# A minibinder against 16S rRNA aminocarboxypropyltransferase

The target is 16S rRNA aminocarboxypropyltransferase from Vulcanisaeta, an enzyme that modifies ribosomal RNA. Its binding site combines nonpolar side chains on several helices with loops that expose backbone groups for hydrogen bonding. All structures here are predictions, and every binding outcome is computed from them rather than measured.

The target sequence, which may cover a single domain: MIPRVFIYRLPQDDPRKNTAIKLVRFGFAQLVDSIKALPSGSIILDPTVKTPLTPSDRVIAESRGLSLIDCSWKRAVDVHTKFIRGKFIRRRLPLLIAANPTHYGKPYILSTIEAVAAALYIMGFKDEAMEVLRLYKWGPNFIIINQKYLERYAAGDLSPERELLGVDDVDNGLEQLMRVLTNGD

The starting minibinder, 93 residues long: SQLKFQMNVLLMHLMRYIVQIKHVLETGDTDPGYAPIRAKSDEENKKILAVAEKIASTIQNGGTPSLDDLKWLKDRSHGEAKKAIRRVIKLLQ

The two are predicted to dock like this:
């Protein structure tokens, strides 16, 4: 059963450029009005935790749903550390390369469509992930660039993170990357 | 390991733009406000696609692209794509 997807969106200036709005408009996700309205016990994609999303999380996502907070990358660490309190199963996405053509310039900052598609793919909902990505002409490039990594993550193999980071200590490498993403290069 | 981390971050940044270059040249599709490369003659576009594919394949296999290929593609790239290529070249030299 394909997981229900719930998004709490922080206010932004231009909803036409926001991929979360397009997901909702086309029926792949629903907006909620507050973090409190996100389903209790759902998987929440949270870049601040060490526990990666794995295929075994499918069981929780099918029964409780998949939750995201849609906010700017500059706000993401602060929002997830200060406003997420209990009742969620917190998971970070394994490291992947963004395909979106934004002027943002950071290779690991996924759009909301990419984040949802990656989560669905890793949990075994590959056809739904592809339908989500088809909302944009560039969307299928996300699979092209990440195919080797996504297949390994979907098999429960996280070794691509070490390969992508170029370090032996993945946790330390992810901390360094988080600092680069929040403070610039 | 700090240098290895820096290189890998730069290579992943580059990989993103290589895929975008291929997308633009194969389909003509661009996001408004982003143009990593302008379409050229069919002959030149084939050469650019071949070099881009070679670089992409090398990175995906965990290798380091050649300086000659990087410099060649840099001279034909624009904007953020050109900057990403230049950063990799600088670290390799």
């Amino acid at each position: 059963m394909i997981p229900r997807v719930f998004i709490y969106r922080l206010p932004q200036d231009d909803p036409r450029k926001n991929t979360a709005i397009k997901l909702v408009r086309f029926g792949f996700a629903q907006l909620v009005d507050s973090i409190k309205a996100l389903p209790s016990g759902s998987i929440i994609l949270d870049p601040t935790v060490k526990t990666p999303l794995t295929p075994s999380d499918r069981v929780i996502a099918e029964s409780r749903g998949l939750s995201l907070i849609d906010c700017s990358w500059k706000r993401a660490v602060d929002v997830h550390t200060k406003f997420i309190r209990g009742k969620f199963i917190r998971r970070r996405l394994p490291l992947l390369i963004a395909a979106n053509p934004t002027h943002y310039g950071k290779p690991y900052i996924l759009s909301t469509i990419e984040a949802v598609a990656a989560a669905l793919y890793i949990m075994g909902f590959k056809d739904e992930a592809m339908e989500v990505l088809r909302l944009y002409k560039w969307g299928p490039n996300f699979i092209i660039i990440n195919q080797k990594y996504l297949e390994r993550y979907a098999a429960g193999d996280l070794s691509p993170e070490r390969e992508l980071l170029g370090v032996d200590d993945v946790d330390n490498g992810l901390e360094q990357l988080m600092r680069v993403l929040t403070n610039g290069d | 390991s700090q240098l290895k981390f820096q290189m890998n971050v730069l290579l992943m940044h580059l990989m993103r733009y290589i895929v975008q270059i291929k997308h633009v040249l194969e389909t003509g599709d661009t996001d408004p406000g982003y143009a990593p490369i302008r379409a050229k003659s069919d002959e030149e576009n084939k050469k650019i696609l071949a070099v881009a594919e070679k670089i992409a394949s090398t990175i995906q296999n965990g290798g380091t692209p050649s300086l000659d290929d990087l410099k060649w593609l840099k001279d034909r790239s624009h904007g953020e794509a050109k900057k990403a290529i230049r950063r990799v070249i600088k670290l390799l030299q």

Binder helix 1 supplies most of the initial interface. Its F5 and N8 lie by target L165, its M12 and R16 meet the loop running from target I97 to Y108, and its V19 and H23 reach target N141. Each variant is made from, and compared with, the best design so far, called the parent sequence.

## The start of helix 1 and the edge of helix 3

The F5→M variant is predicted to bind worse. In helix 1, the phenylalanine ring rests against target L165, V167, Q176 and L177. Methionine keeps both leucines and reaches target G173, but gives up V167 and Q176, while binder H23 loses target N141. A broad, rigid ring probably fills this patch better than a flexible chain.

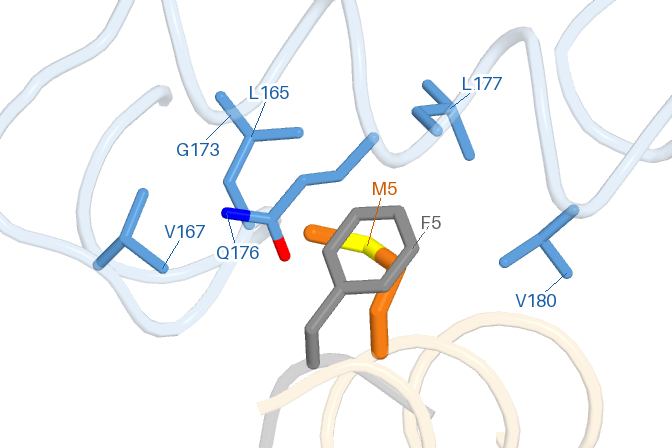
F5→M near target L165, V167, Q176 and L177, with the old side chain gray, the new one orange and target residues blue. Throughout, dashed lines are the polar contacts of just the one model drawn; the text goes by what most predictions agree on, which may be fewer bonds.

With N8→W, predicted binding is essentially unchanged. Asparagine touches target L165 and hydrogen-bonds to the backbone of E163 and L164. Tryptophan instead lies against target Y108, L165 and L177, and the binder shifts, gaining and losing contacts along helix 1. The added nonpolar contact may roughly offset the losses. The substitution is not kept.

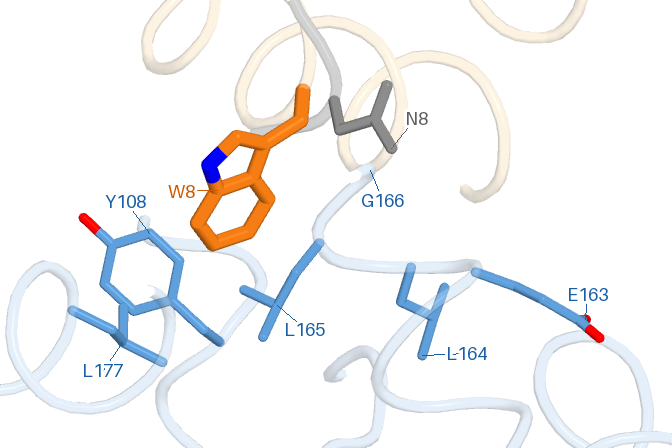
N8→W with target Y108, E163, L164, L165 and L177.

Q60→D reduces predicted binding. In helix 3, the glutamine only grazes target I144, I145, K148 and Y149, whereas aspartate forms a salt bridge and a backbone hydrogen bond with K148. These apparently favorable contacts do not explain the result.

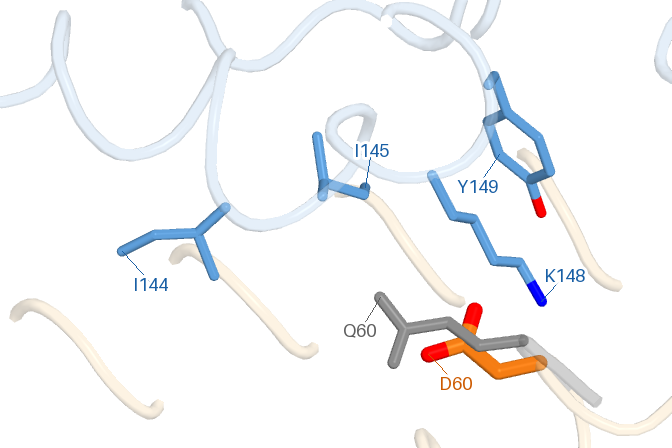
Q60→D beside target I144, I145, K148 and Y149.

## Helix 1 and the neighboring helix 2

The combination Q2→T + V19→L + P32→H is predicted to bind far more weakly. In the parent sequence, V19 sits against target N141 and I145, Q2 brushes target Q176, and P32 in helix 2 has no lasting contact. The variant cannot be placed reliably on the target. A larger leucine might crowd the interface, or replacing proline might alter helix 2, but these effects cannot be separated.

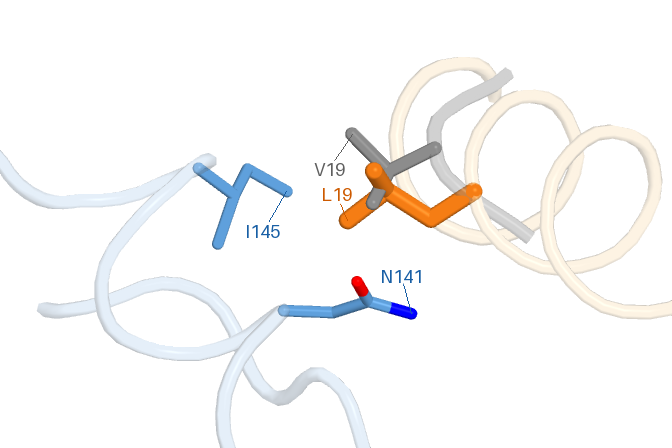
V19→L with target N141 and I145.

Predicted binding is reduced by S1→L + N8→W + Y34→F. Binder S1 originally skims target G166, and Y34 in helix 2 has no stable partner. Tryptophan cannot reproduce the hydrogen bonds of binder N8, and the variant's bound arrangement is uncertain. Since N8→W alone is neutral, the other substitutions or their combination with it are the likely cause.

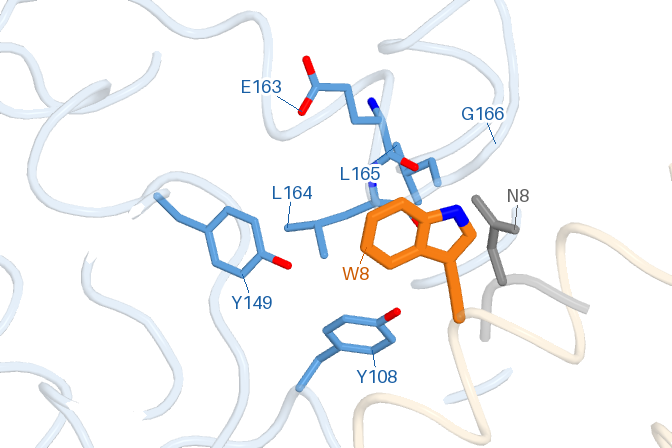
N8→W, with the variant laid onto the earlier design's pose, near target Y108, E163, L164 and L165.

The M12→Q + Y17→Q + Y34→V variant is predicted to bind worse. Binder M12 nestles among target I97, Y108 and L164, while binder Y17 only just reaches target G105 and binder Y34 makes no consistent contact. A polar amide in methionine's nonpolar setting is a plausible cost, but no dependable model of the complex emerges, and no substitution is isolated.

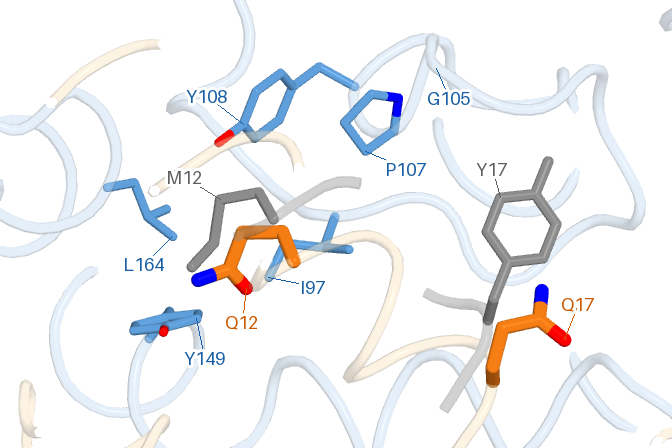
M12→Q and Y17→Q with target I97, G105, P107, Y108 and L164.

On its own, Y34→F leaves predicted binding about the same. Neither ring holds a steady contact with the target, so the hydroxyl appears dispensable in this arrangement.

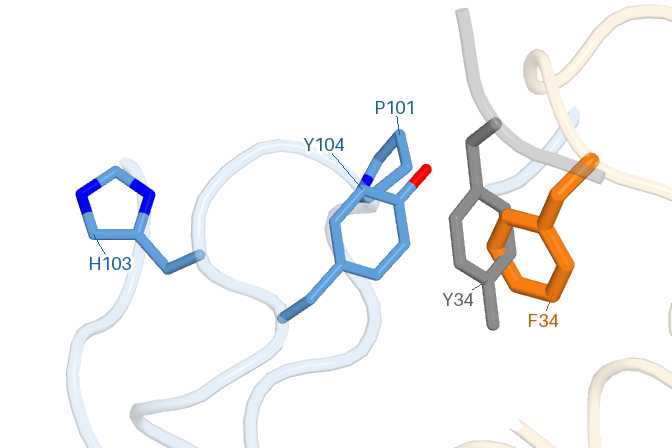
Y34→F with target P101, H103 and Y104.

Together, Q2→E + N8→M + D29→G give a variant predicted to bind more weakly. They add a charge near target Q176, remove the amide that bonds to the backbone of target E163 and L164, and strip away a loop side chain that meets target K137. The new contacts are too uncertain to identify a cause. The starting design remains the parent sequence.

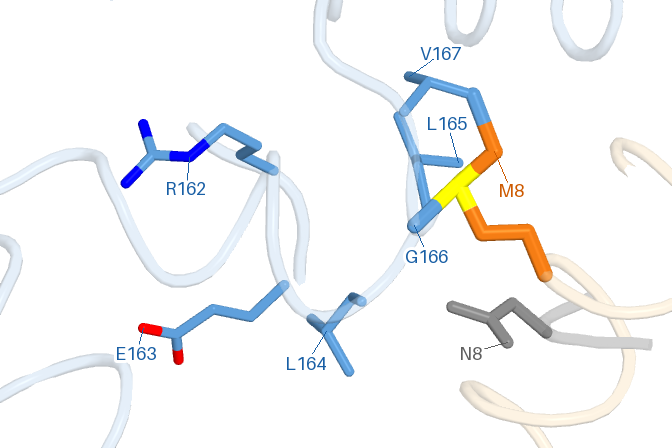
N8→M beside the target segment from R162 to V167.

## Along the contact face of helix 1

N8→I is predicted to bind far more tightly. Isoleucine retains contact with target L165 without asparagine's hydrogen bonds, and the binder shifts. Binder K4 now hydrogen-bonds to the backbone of target G166, binder F5 trades target L165 for G173 and V180, and binder H23 leaves target N141. The gain may come from this reseating by a compact, branched side chain, since nonpolar bulk in the form of tryptophan brings no benefit. This variant becomes the parent sequence.

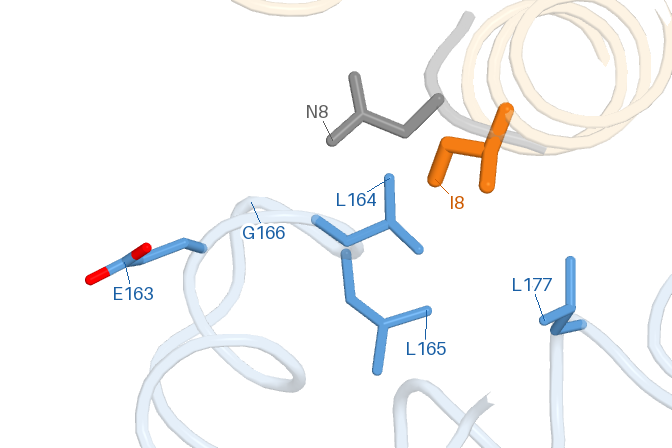
N8→I with target E163, L164, L165, G166 and L177.

Adding H23→F reduces predicted binding. At the far end of helix 1, histidine now has no persistent partner, and phenylalanine merely grazes target K137. Contacts appear elsewhere, including binder V9 with target L181 and a hydrogen bond from binder Y34 to target N141, so the contacts leave the decline unexplained.

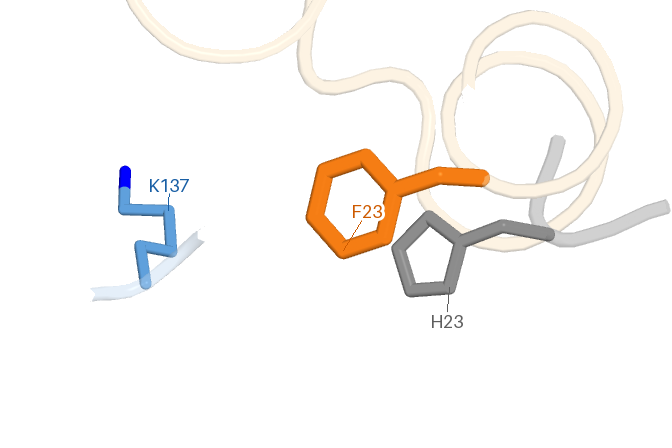
H23→F beside target K137.

For R16→M + D29→Y + Y34→T, predicted binding is greatly reduced. In the current parent sequence, R16 lies against target I97 and I145 and hydrogen-bonds to the backbone of target A98 and N100. Binder D29 forms a salt bridge with target K137, and binder Y34 now rests on target P101 and W138. The variant lacks the guanidinium, carboxylate and ring behind these interactions and has no reliable placement. Any of the losses could contribute.

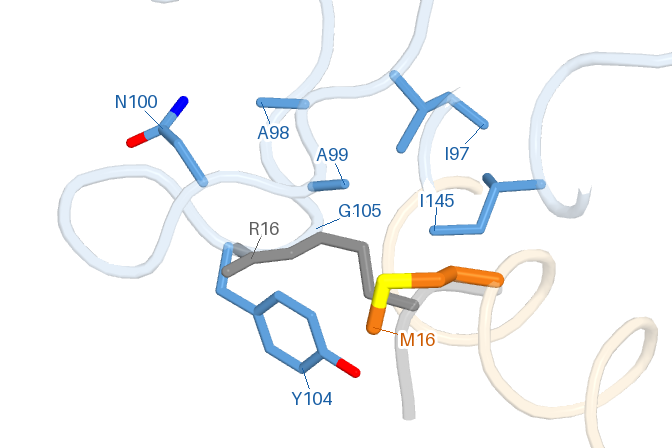
R16→M with target I97, A98, N100 and I145.

The Q6→E variant is predicted to bind worse. This helix 1 glutamine touches target V180 and hydrogen-bonds to the backbone of L181, and glutamate maintains neither contact. A likely reason is that a carboxylate cannot donate a hydrogen bond to a backbone carbonyl and is costly to bury. The parent sequence still carries only N8→I.

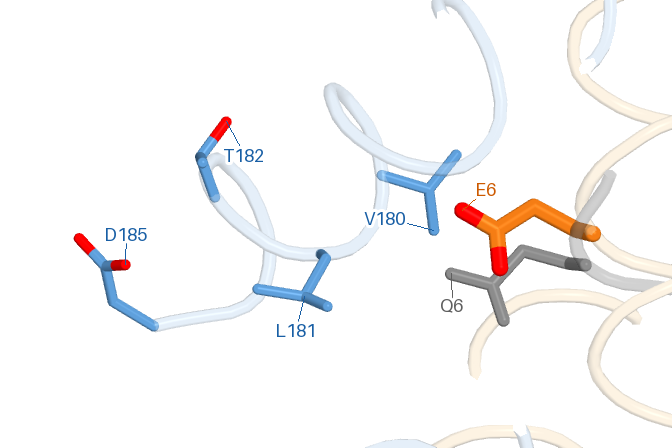
Q6→E with target V180, L181, T182 and D185.

Predicted binding is improved by I8→N + H23→F + Q60→K. The binder shifts again, and its restored N8 contacts target L164 and G166 as well as L165. Binder F23 settles against target K137, W138 and N141, where an aromatic neighbor and lysine's hydrocarbon stem could suit a phenyl ring. Binder position 60 loses its faint contact with target Y149.

Elsewhere, binder M12 gains target L177 and binder R16 adds a hydrogen bond to target N100, while binder K4 loses its hydrogen bond and binder F5 and Q6 leave target V180. Because H23→F alone is unfavorable alongside I8, its effect seems to depend on context, and no single substitution can take the credit. All three are carried into the new parent sequence.

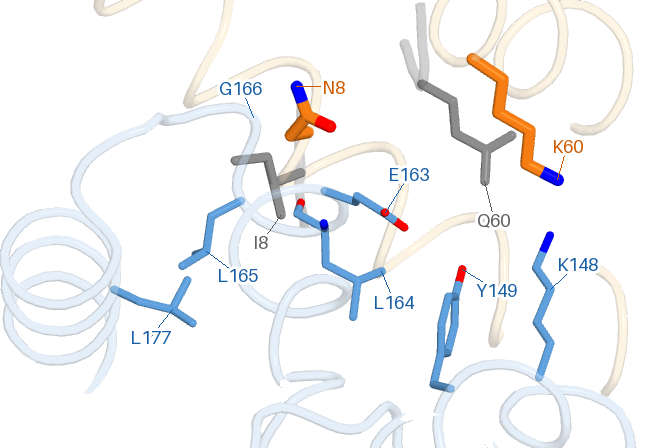
I8→N and Q60→K with target K148, Y149, L164, L165 and G166.

## The target loop from I97 to Y108

Q2→K + R16→Q + K74→Q makes no appreciable difference to predicted binding. Binder R16 hydrogen-bonds to target N100, T102 and G105. The shorter glutamine bonds instead to the backbone of target A98 and keeps contact with P107, while binder Q20 gains a bond to the backbone of target A99, which may compensate. Binder position 2 loses its light touch on target Q176, and position 74 in helix 4 has no steady contact either way. The variant is not adopted.

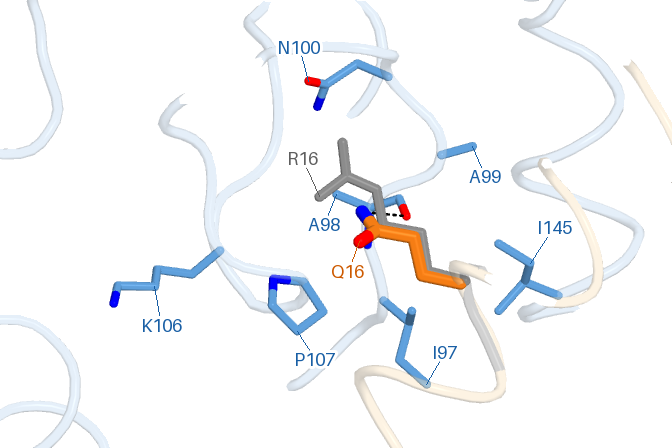
R16→Q with target A98, A99, N100 and P107.

With H78→E, the binder is predicted to bind about equally well. The loop histidine leans on target Y104, and glutamate gives up that contact. Binder V19 gains target I144, while binder R16 loses a hydrogen bond to target N100. The histidine contact appears to contribute little, and the parent sequence is retained.

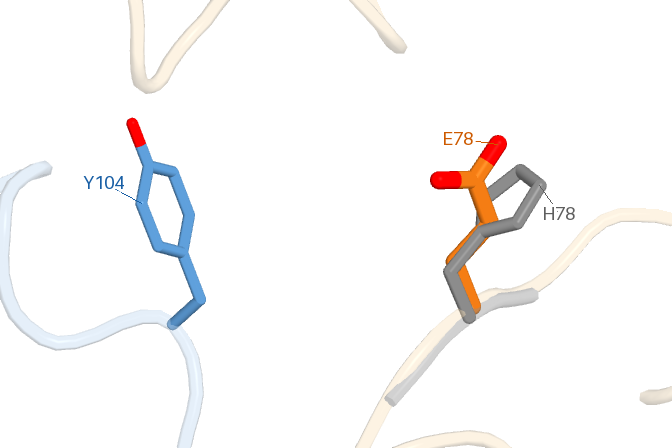
H78→E beside target Y104.

## The interface as a whole

The best design is the product of I8→N + H23→F + Q60→K. With position 8 back to asparagine, it differs from the start only by H23→F + Q60→K, yet it is predicted to bind far better, and its interface is modelled with confidence.

Its sequence: SQLKFQMNVLLMHLMRYIVQIKFVLETGDTDPGYAPIRAKSDEENKKILAVAEKIASTIKNGGTPSLDDLKWLKDRSHGEAKKAIRRVIKLLQ

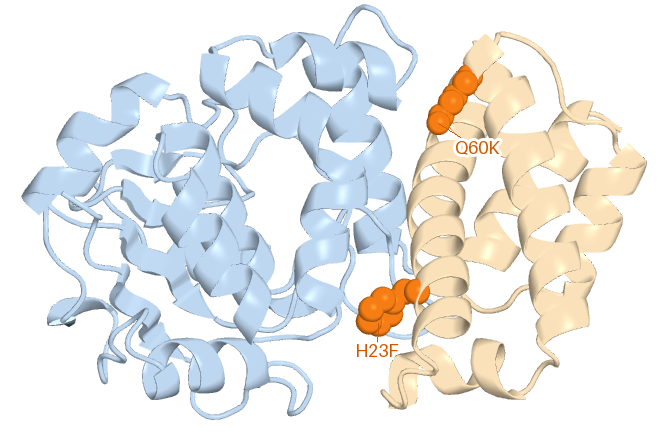
The final complex, with the target pale blue, the binder pale orange and the side chains from H23→F + Q60→K as orange spheres.

The predictions favor a helix with a largely nonpolar contact face: an aromatic ring at binder position 5 against target Q176 and L177, methionines at 12 and 15 by target I97, and a compact valine at 19 against target N141 and I145. The target loop around N100 suits a hydrogen-bond donor at binder position 16, either arginine or, in the combination tried, glutamine. Binder helix 2 and E80 also cover this loop, the latter forming a salt bridge with target K106, though its contribution is untested.

Binder positions 8 and 23 are best chosen together. The predictions favor isoleucine at 8 with histidine at 23 and, more strongly, asparagine at 8 with phenylalanine at 23 and lysine at 60. They disfavor methionine at 5, acidic residues at 6 or 60, and phenylalanine added alone to the I8 design. They also disfavor the combinations that make position 12 polar, enlarge position 19 or remove the donor at 16.